# Antibody Fv mutants against a Sporosarcina replication protein

Target, a replication protein from an unclassified Sporosarcina (possibly one domain of it): MSILEKEPLQFDRALAAKIGFNESIVLQQLHALLLDSEDMEGQQWVCKSYNAWRVQFPFWSVDTIKRTIKKLEKAGYIHSKRVGQKEKWYSVNYETCTTEAITLLPVYSDEKN

Starting Fv, numbered sequentially along each chain: VH: EVQLVQSGAEVKKPGESLRISCKGSGYNFAIYAIEWVRQMPGKGLEWMGDILLYSGNANYSPSFQGHVTISADKSISTAYLQWSSLKASDTAMYYCARDDFSQPTFLHYWGQGTLVTVSS VL: DIVMTQTPLSLPVTPGEPASISCKSSQSLDDDDDGDDELTWYLQKPGQSPQLLIYWVSKRDSGVPDRFSGSGSGTDFTLKISRVEAEDVGVYYCQNYDEDSNTFGQGTKLEIK

Predicted starting complex, target first:
């Protein structure tokens, strides 16, 4: 018998109350992913399709992920840039986070994949 | 400055193979997608597909899926469009293009085009 | 696949007069995104590669004269030239480009009569 266990996703109650539960989960996960990411034009970026996001969040539909990401982008907490038809580059807007007194949780290495 | 330089014009017969190229310079080639656009003689623009070097993923328009192969070699900043067996209906101008990272989702940079003529 | 239908296909214009080009999509380009429709206009001058004119329906690219304007929403989009000049001749294309669709209109050939 094989047991595969993953560390639970973290969420910050204060952040969730401020920006929404789904949004807090995605923003925190993007922050974690940026620690091992590409530097482009002086910022850190990760590349993902929506289906790759579903690997991170298997309990959501693609439509839920799209709406969550678009809400974060519209509020100015993340940047995204389409590259090709299916993929986008994503980054956290740390300036807005600082301006709105948002503090992201530290990243634990066991969950960064 | 950003440049996309395509390989030269080709005259081919039906059934022959062909690979044309698009070489990028003046930017980090690996982090952008290269888009391929066909323009048949006297006709409009048709998006064929793209490739992102970072992921190695190619995507195709349904009209072109299975008819062409899009690939790249990031070590020489070059994308390719390839046919295993050309048809006369492949006679067209082929453009490569790239978005502008600061203003994505549109094709700001275009190669000069590669004319492919396929005739008996 | 979204079909983009342009009218007219041929547009002879007297220099100095206005021109208007319609682009209609087979499906609404509106969704729950940030409200910017992904509708782009290009000009292909004779013997040249296409060049970007307008993106996100109405935003002019750098260096594009302000006599060019774009408008529309949903399924109906319009490119207008307030005063046509000789340098404006060529074929105009609309494009919809998103994760599920990348299609051009048939083109509108603008000519000086």
């Amino acid at each position: 018998m094989s047991i595969l266990e993953k560390e639970p996703l973290q969420f910050d109650r204060a952040l969730a109350a401020k920006i929404g539960f789904n949004e807090s989960i995605v923003l925190q996960q993007l922050h974690a992913l940026l620690l091992d990411s590409e530097d482009m034009e002086g910022q850190q970026w990760v590349c993902k399709s929506y289906n790759a996001w579903r690997v991170q969040f298997p309990f959501w539909s693609v439509d839920t992920i799209k709406r969550t990401i678009k809400k974060l982008e519209k509020a100015g907490y993340i940047h995204s840039k389409r590259v090709g038809q299916k993929e986008k580059w994503y980054s956290v807007n740390y300036e807005t986070c600082t301006t709105e007194a948002i503090t992201l949780l530290p990243v634990y290495s066991d969950e960064k994949n | 400055e950003v440049q996309l330089v395509q390989s030269g014009a080709e005259v081919k017969k039906p059934g022959e193979s062909l690979r044309i190229s698009c070489k990028g310079s003046g930017y980090n080639f690996a982090i952008y997608a290269i888009e391929w656009v066909r323009q048949m003689p006297g006709k409009g623009l048709e998006w064929m597909g793209d490739i992102l070097l970072y992921s190695g993923n190619a995507n195709y328009s349904p009209s072109f899926q299975g008819h062409v192969t899009i690939s790249a070699d990031k070590s020489i900043s070059t994308a390719y469009l390839q046919w295993s067996s050309l048809k006369a209906s492949d006679t067209a101008m082929y453009y490569c293009a790239r978005d502008d990272f600061s203003q994505p989702t549109f094709l700001h940079y275009w190669g000069q085009g590669t004319l492919v003529t396929v005739s008996s | 696949d979204i079909v983009m239908t342009q009218t007219p296909l041929s547009l002879p214009v007297t220099p100095g007069e206005p021109a208007s080009i319609s682009c209609k999509s087979s499906q609404s380009l509106d969704d729950d995104d940030d409200g910017d429709d992904e509708l782009t206009w290009y000009l292909q001058k004779p013997g040249q590669s296409p060049q970007l004119l307008i993106y996100w329906v109405s935003k002019r690219d750098s260096g594009v004269p302000d006599r060019f304007s774009g408008s529309g929403s949903g399924t109906d989009f319009t490119l207008k030239i307030s005063r046509v000049e000789a340098e404006d001749v060529g074929v105009y294309y609309c494009q919809n480009y998103d994760e599920d669709s990348n299609t051009f209109g048939q083109g509108t050939k603008l000519e000086i009569k």

All structures and effects described here were computed by modelling, and none was measured.

## Heavy I31F/A58T/T105S

Heavy I31, in CDR-H1, lay against target M40 and W89, heavy T105 in CDR-H3 touched target R82, and heavy A58 made no lasting contact. The mutant scored far above the starting design and became the current lead.

F31 kept the old contacts, including a backbone hydrogen bond to W89, and also reached target E38, D39 and W45. S105 still touched R82, and T58 stayed off the target. The larger ring plausibly covered more of the methionine and tryptophan patch, though the three mutations were not separated.

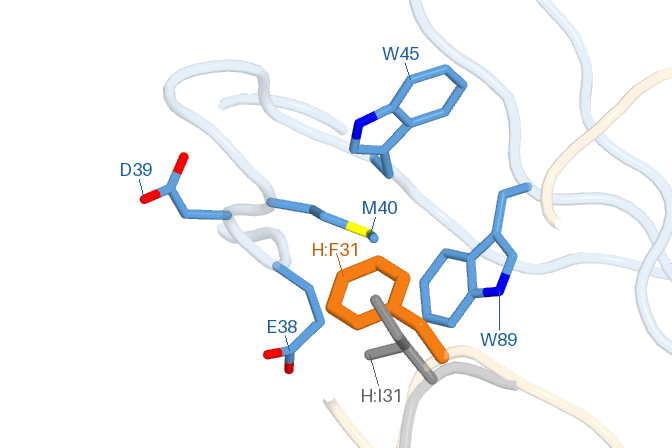
Heavy I31F near target E38, D39, M40, W45 and W89, with the old side chain gray, the new one orange and the target blue. The close-ups each come from a single predicted structure, whose polar contacts are dashed; only those that persist from model to model count as bonds in the text.

## Light Y97K

Light Y97, in CDR-L3, rested against target R82 and G84 and hydrogen-bonded to the G84 backbone. With lysine here, the Fv was predicted to bind far more weakly.

The complex could not be modelled reliably. Lysine probably could not replace the flat ring, and its positive charge may have been repelled by R82.

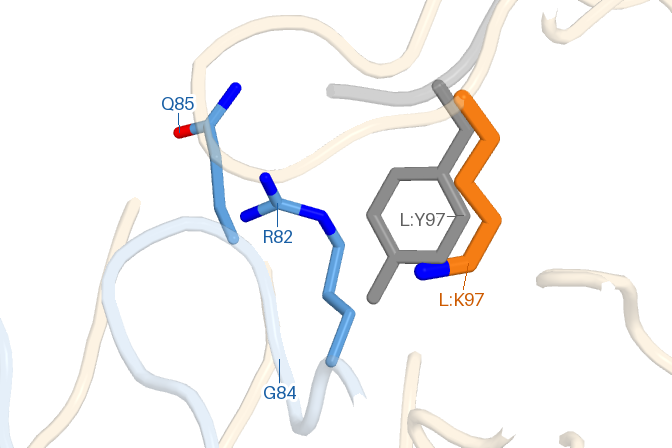
Light Y97K overlaid on the earlier pose, with target R82, G84 and Q85.

## Heavy Y54R/S55Y

In CDR-H2, heavy Y54 hydrogen-bonded to target E38 and leaned on W89, while heavy S55 grazed target E87. The pair was expected to hurt badly.

R54 formed a salt bridge with E38 and touched target M40 and W89, and Y55 met C47 and W89. However, heavy F31 lost E38, heavy F101 lost W89, and the hydrogen bond to E87 passed from heavy N57 to N59. The new side chains may have displaced well-placed neighbors.

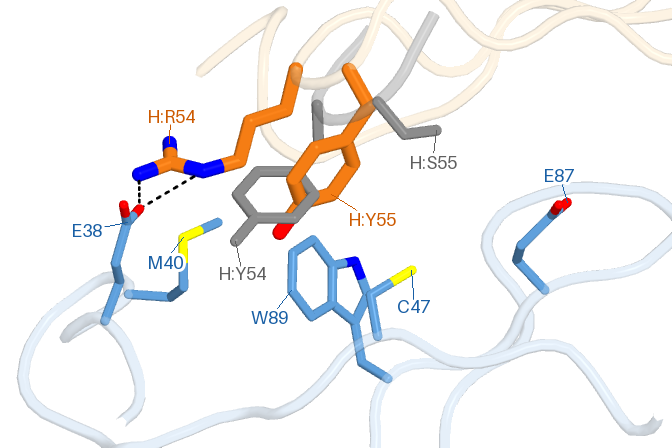
Heavy Y54R/S55Y with target E38, M40, C47, E87 and W89.

## Heavy D99N and light D33S/D34M

Heavy D99, in CDR-H3, hydrogen-bonded to the target G84 backbone. In CDR-L1, light D33 touched target K70 and light D34 had no regular partner. This mutant scored below the current lead.

N99 bonded to the target R82 backbone instead, S33 only brushed target R67, and M34 found no partner. Light Y97 also lost its bond to G84. Removing three negative charges from a binder facing many basic residues may have contributed.

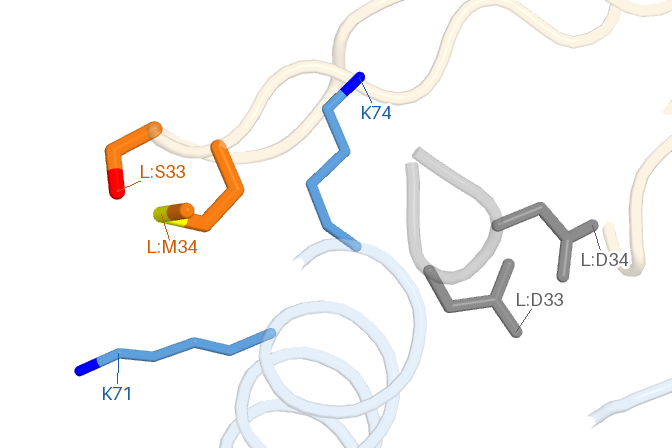
Light D33S/D34M near target K71 and K74, with the old binder overlaid on the new pose.

## Heavy F31N/Y32W

Heavy F31 spanned target E38, D39, M40, W45 and W89, and heavy Y32 touched M40. Weaker binding was predicted for the double mutant.

N31 retained only M40 and W89, including the backbone bond, while W32 lay against target K81 and V83. Heavy F101 lost W89. A small polar residue at 31 probably covered this patch less well, although W32 may share the blame.

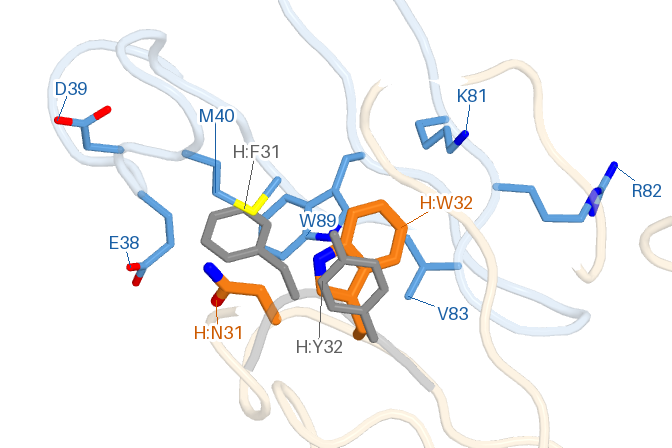
Heavy F31N/Y32W with target E38, D39, M40, K81, R82, V83 and W89.

## Heavy Y54R/S55G and light D32N

Heavy Y54 engaged target E38 and W89, heavy S55 lightly touched E87, and light D32 had no stable contact. The combination scored far below the current lead.

R54 again paired with E38, G55 held nothing, and N32 reached target K70. Heavy F31 lost E38 and W89, backbone bond included. Both R54 mutants disturbed F31, suggesting that arginine fitted poorly beside it, though it was never tried alone.

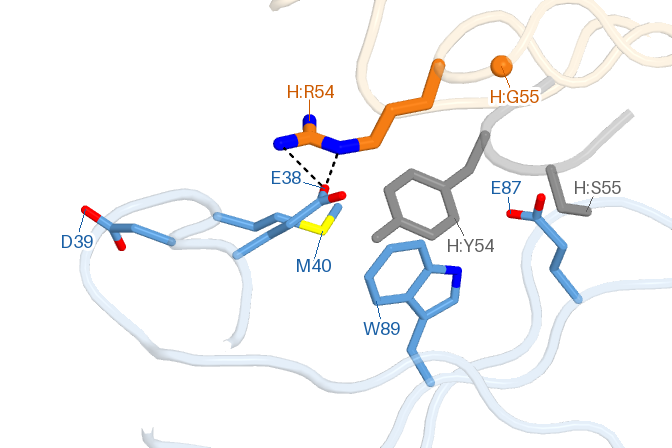
Heavy Y54R/S55G with target E38, D39, M40, E87 and W89.

## Heavy F31G/N59R/F101W

Heavy F31 and F101 shared target M40, W45 and W89, with F101 also touching K81. Heavy N59 sat against target Q85 and K86. Together, the mutations were expected to hurt severely.

No dependable binding mode emerged. Glycine removed one ring, tryptophan enlarged the other, and arginine put a positive charge where K86 had been close by. Any of these could have been responsible.

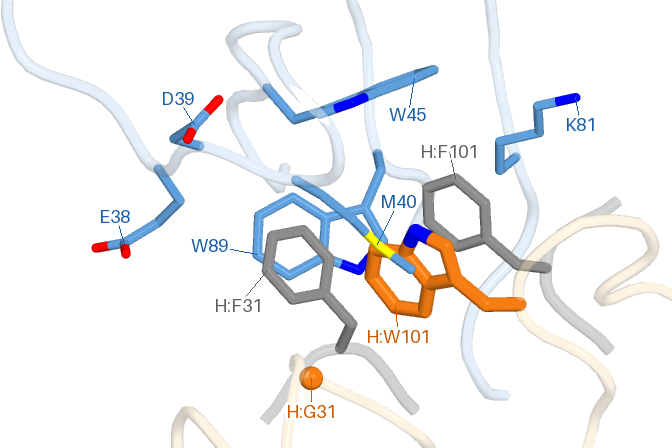
Heavy F31G/F101W overlaid on the earlier pose, with target E38, D39, M40, W45, K81 and W89.

## Heavy Q103S and light D31Q/S101Q

Heavy Q103, in CDR-H3, hydrogen-bonded to the target R82 backbone. Light D31 and S101 made only glancing contact with target K70 and Q85, respectively. The mutant was predicted to bind much more weakly.

The Fv shifted on the target. S103 merely skimmed target K81, Q31 lost touch, and Q101 formed a backbone bond to Q85. Heavy D50 lost its packing against target G84, and heavy N59 and light E99 lost contacts with K86. Serine was probably too short to reach R82, but the shift could not be assigned to one mutation.

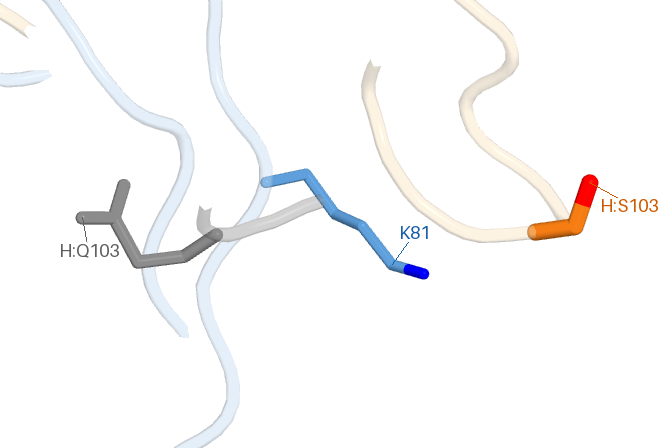
Heavy Q103S near target K81, with the old binder overlaid on the new pose.

## Light D33E

Light D33 lay against target K70. Lengthening it by one methylene gave a mutant that scored below the current lead.

E33 still touched K70, but packing was lost between heavy D50 and target G84, and between target R82 and both heavy S105 and light Y97. The local contact did not explain these losses.

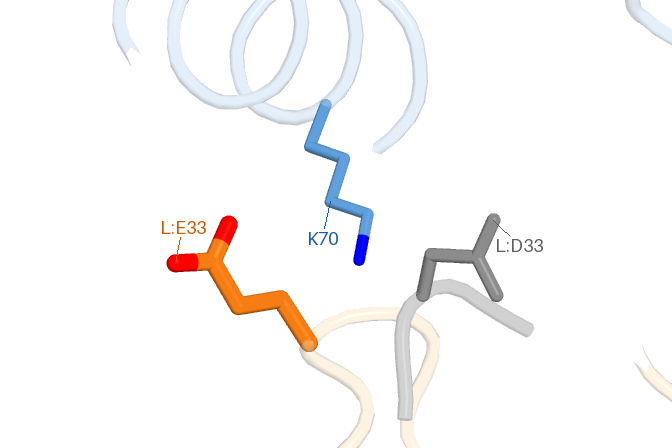
Light D33E near target K70, with the old binder overlaid on the new pose.

## Heavy Y54L

Heavy Y54 contacted target W89 and hydrogen-bonded to E38. Leucine in its place was expected to hurt.

L54 kept W89 but lost E38, and light Y97 came away from target R82. Tyrosine probably suited the site by offering both a ring for the tryptophan and a hydroxyl for the carboxylate, a combination that neither leucine nor arginine has.

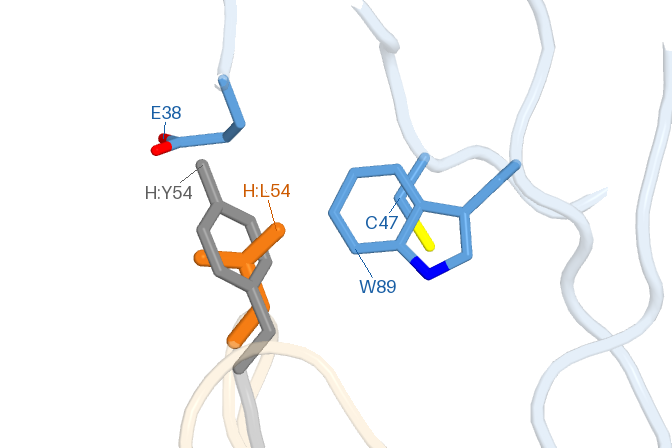
Heavy Y54L with target E38, C47 and W89.

## Heavy S102G and light D34S

Heavy S102, in CDR-H3, shared a main-chain hydrogen bond with target R82, while light D34 made no persistent contact. The prediction was for weaker binding.

G102 only grazed target K81 and R82, and S34 remained unengaged. Heavy S105 traded packing against R82 for a hydrogen bond, while heavy A33 and D50 lost target V83 and G84, respectively. Glycine may have made the loop too flexible to hold its backbone pairing.

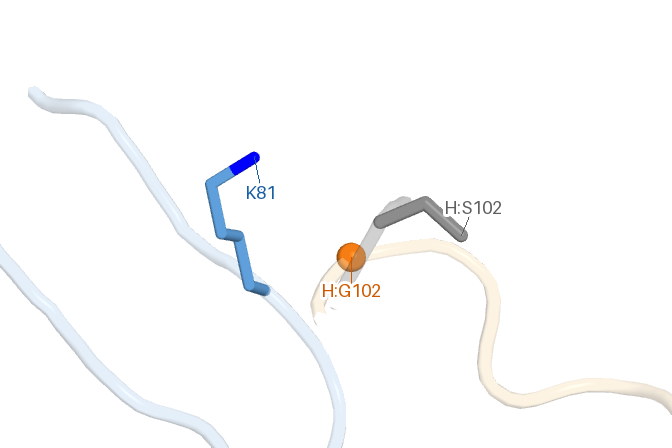
Heavy S102G near target K81.

## Heavy L52N

Heavy L52, in CDR-H2, sat against target V83 and E87. The asparagine mutant was predicted to bind more tightly and took over as the current lead.

N52 stayed against V83 and added hydrogen bonds to its backbone and to E87, which heavy N57 now also leaned on. An amide of about leucine's size could satisfy polar groups that leucine only covered. This apparently outweighed losses elsewhere, including the bond from light Y97 to target G84.

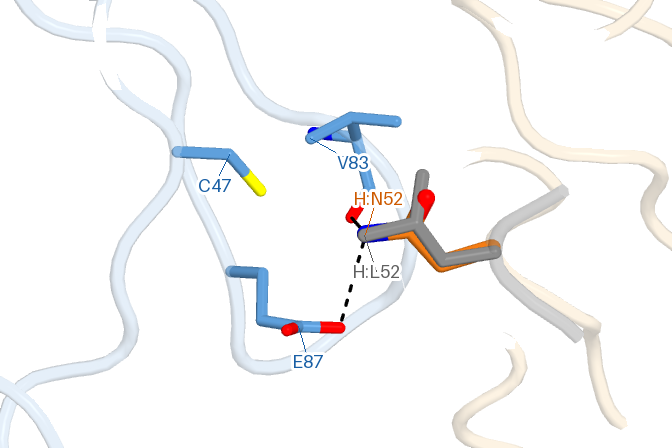
Heavy L52N with target C47, V83 and E87.

## Light S101K/N102Y

Light S101 and N102, in CDR-L3, each brushed target Q85. Their replacement scored far below the current lead.

The modelling found no trustworthy placement for the Fv. Two larger side chains may have crowded Q85 or reshaped CDR-L3, so the faint original contacts did not imply spare room.

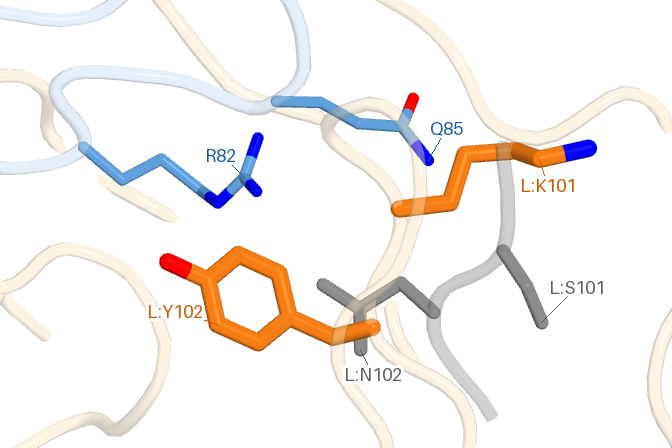
Light S101K/N102Y overlaid on the earlier pose, with target R82 and Q85.

## Light D98T

Light D98, in CDR-L3, hydrogen-bonded through its backbone to target Q85. Threonine scored about level with the current lead and was not kept.

T98 made the same bond, which likely explains the tolerance. The salt bridge from light E38 to target R82 disappeared without evident cost.

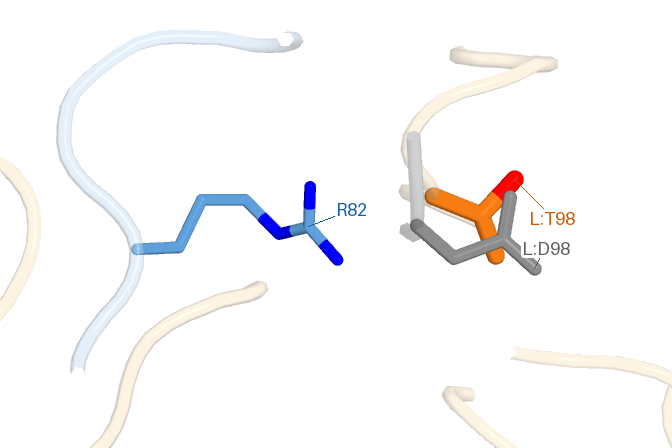
Light D98T near target R82.

## Heavy A30R/D100E

Neither heavy A30 in CDR-H1 nor heavy D100 in CDR-H3 had a consistent target contact. The pair was expected to help, and this mutant became the current lead.

R30 lightly touched target E38 and W89, and E100 just reached target R82. Heavy F31, N59 and D99 regained contacts with target D39, K86 and G84, respectively. Lost were the heavy N52 bond to V83, the light D98 bond to Q85 and the light E38 salt bridge. Each longer side chain approached an opposite charge, which may have helped, but such faint contacts were a weak explanation.

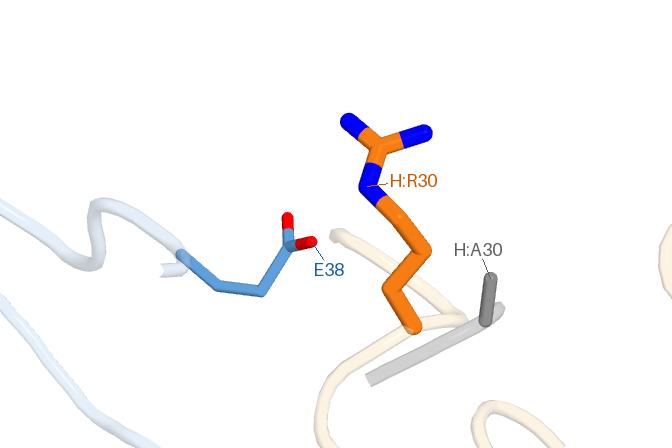
Heavy A30R near target E38.

## Light D33E with heavy N52, R30 and E100

In the current lead, light D33 no longer made regular contact with the target. This time, glutamate was predicted to leave binding essentially unchanged, and it was not adopted.

E33 was equally unengaged. Its earlier penalty may therefore have depended on the loop lying against target K70.

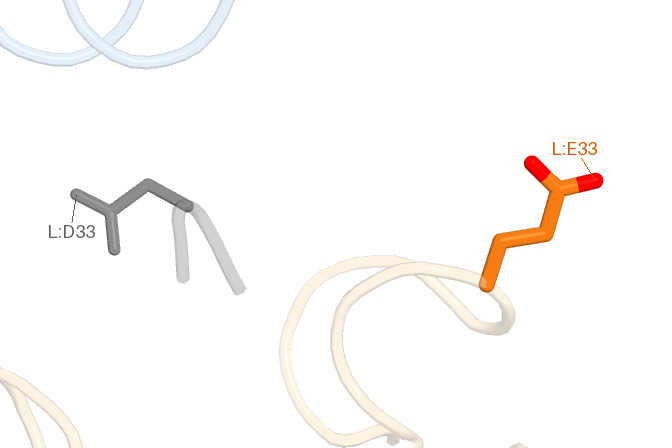
Light D33E, with the old binder overlaid on the new pose and no target residue close enough to draw.

## Final design and target preferences

The best design carried heavy A30R/I31F/L52N/A58T/D100E/T105S and the original light chain. It scored far above the start, with a confidently predicted interface.

Final sequence: VH: EVQLVQSGAEVKKPGESLRISCKGSGYNFRFYAIEWVRQMPGKGLEWMGDINLYSGNTNYSPSFQGHVTISADKSISTAYLQWSSLKASDTAMYYCARDEFSQPSFLHYWGQGTLVTVSS VL: DIVMTQTPLSLPVTPGEPASISCKSSQSLDDDDDGDDELTWYLQKPGQSPQLLIYWVSKRDSGVPDRFSGSGSGTDFTLKISRVEAEDVGVYYCQNYDEDSNTFGQGTKLEIK

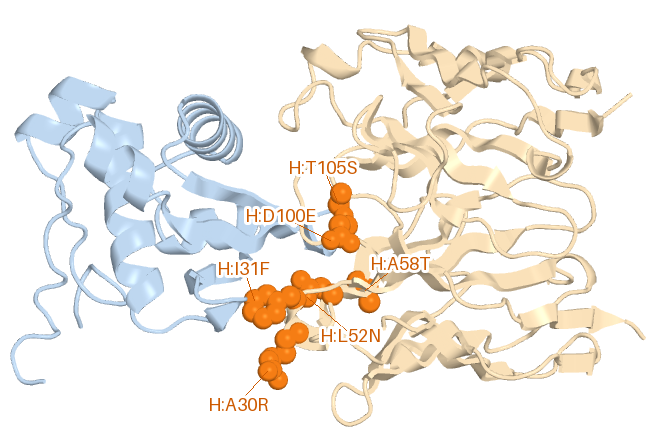
The final complex, with the target pale blue, the binder pale orange and side chains differing from the start as orange spheres.

The predictions favored aromatic cover for target M40, W45 and W89, supplied by phenylalanines at heavy 31 and 101. Beside them, tyrosine at heavy 54 served both W89 and E38.

Along target K81 to E87, they favored mostly compact polar partners: heavy N52, S55 and N57 for E87, and heavy D50, D99 and S102 for the backbone of Q85, G84 and R82. Light Y97 laid a ring against R82 and G84, and light E99 paired with target K66. Long, oppositely charged residues near target E38 and R82 helped as a pair.

The changes to avoid were lysine at light 97, leucine at heavy 54 and, judging from combined mutants, arginine at heavy 54, small residues at heavy 31, shortening heavy 102 or 103, and added bulk at light 101 and 102. A new salt bridge did not improve predicted binding when surrounding aromatic contacts were lost.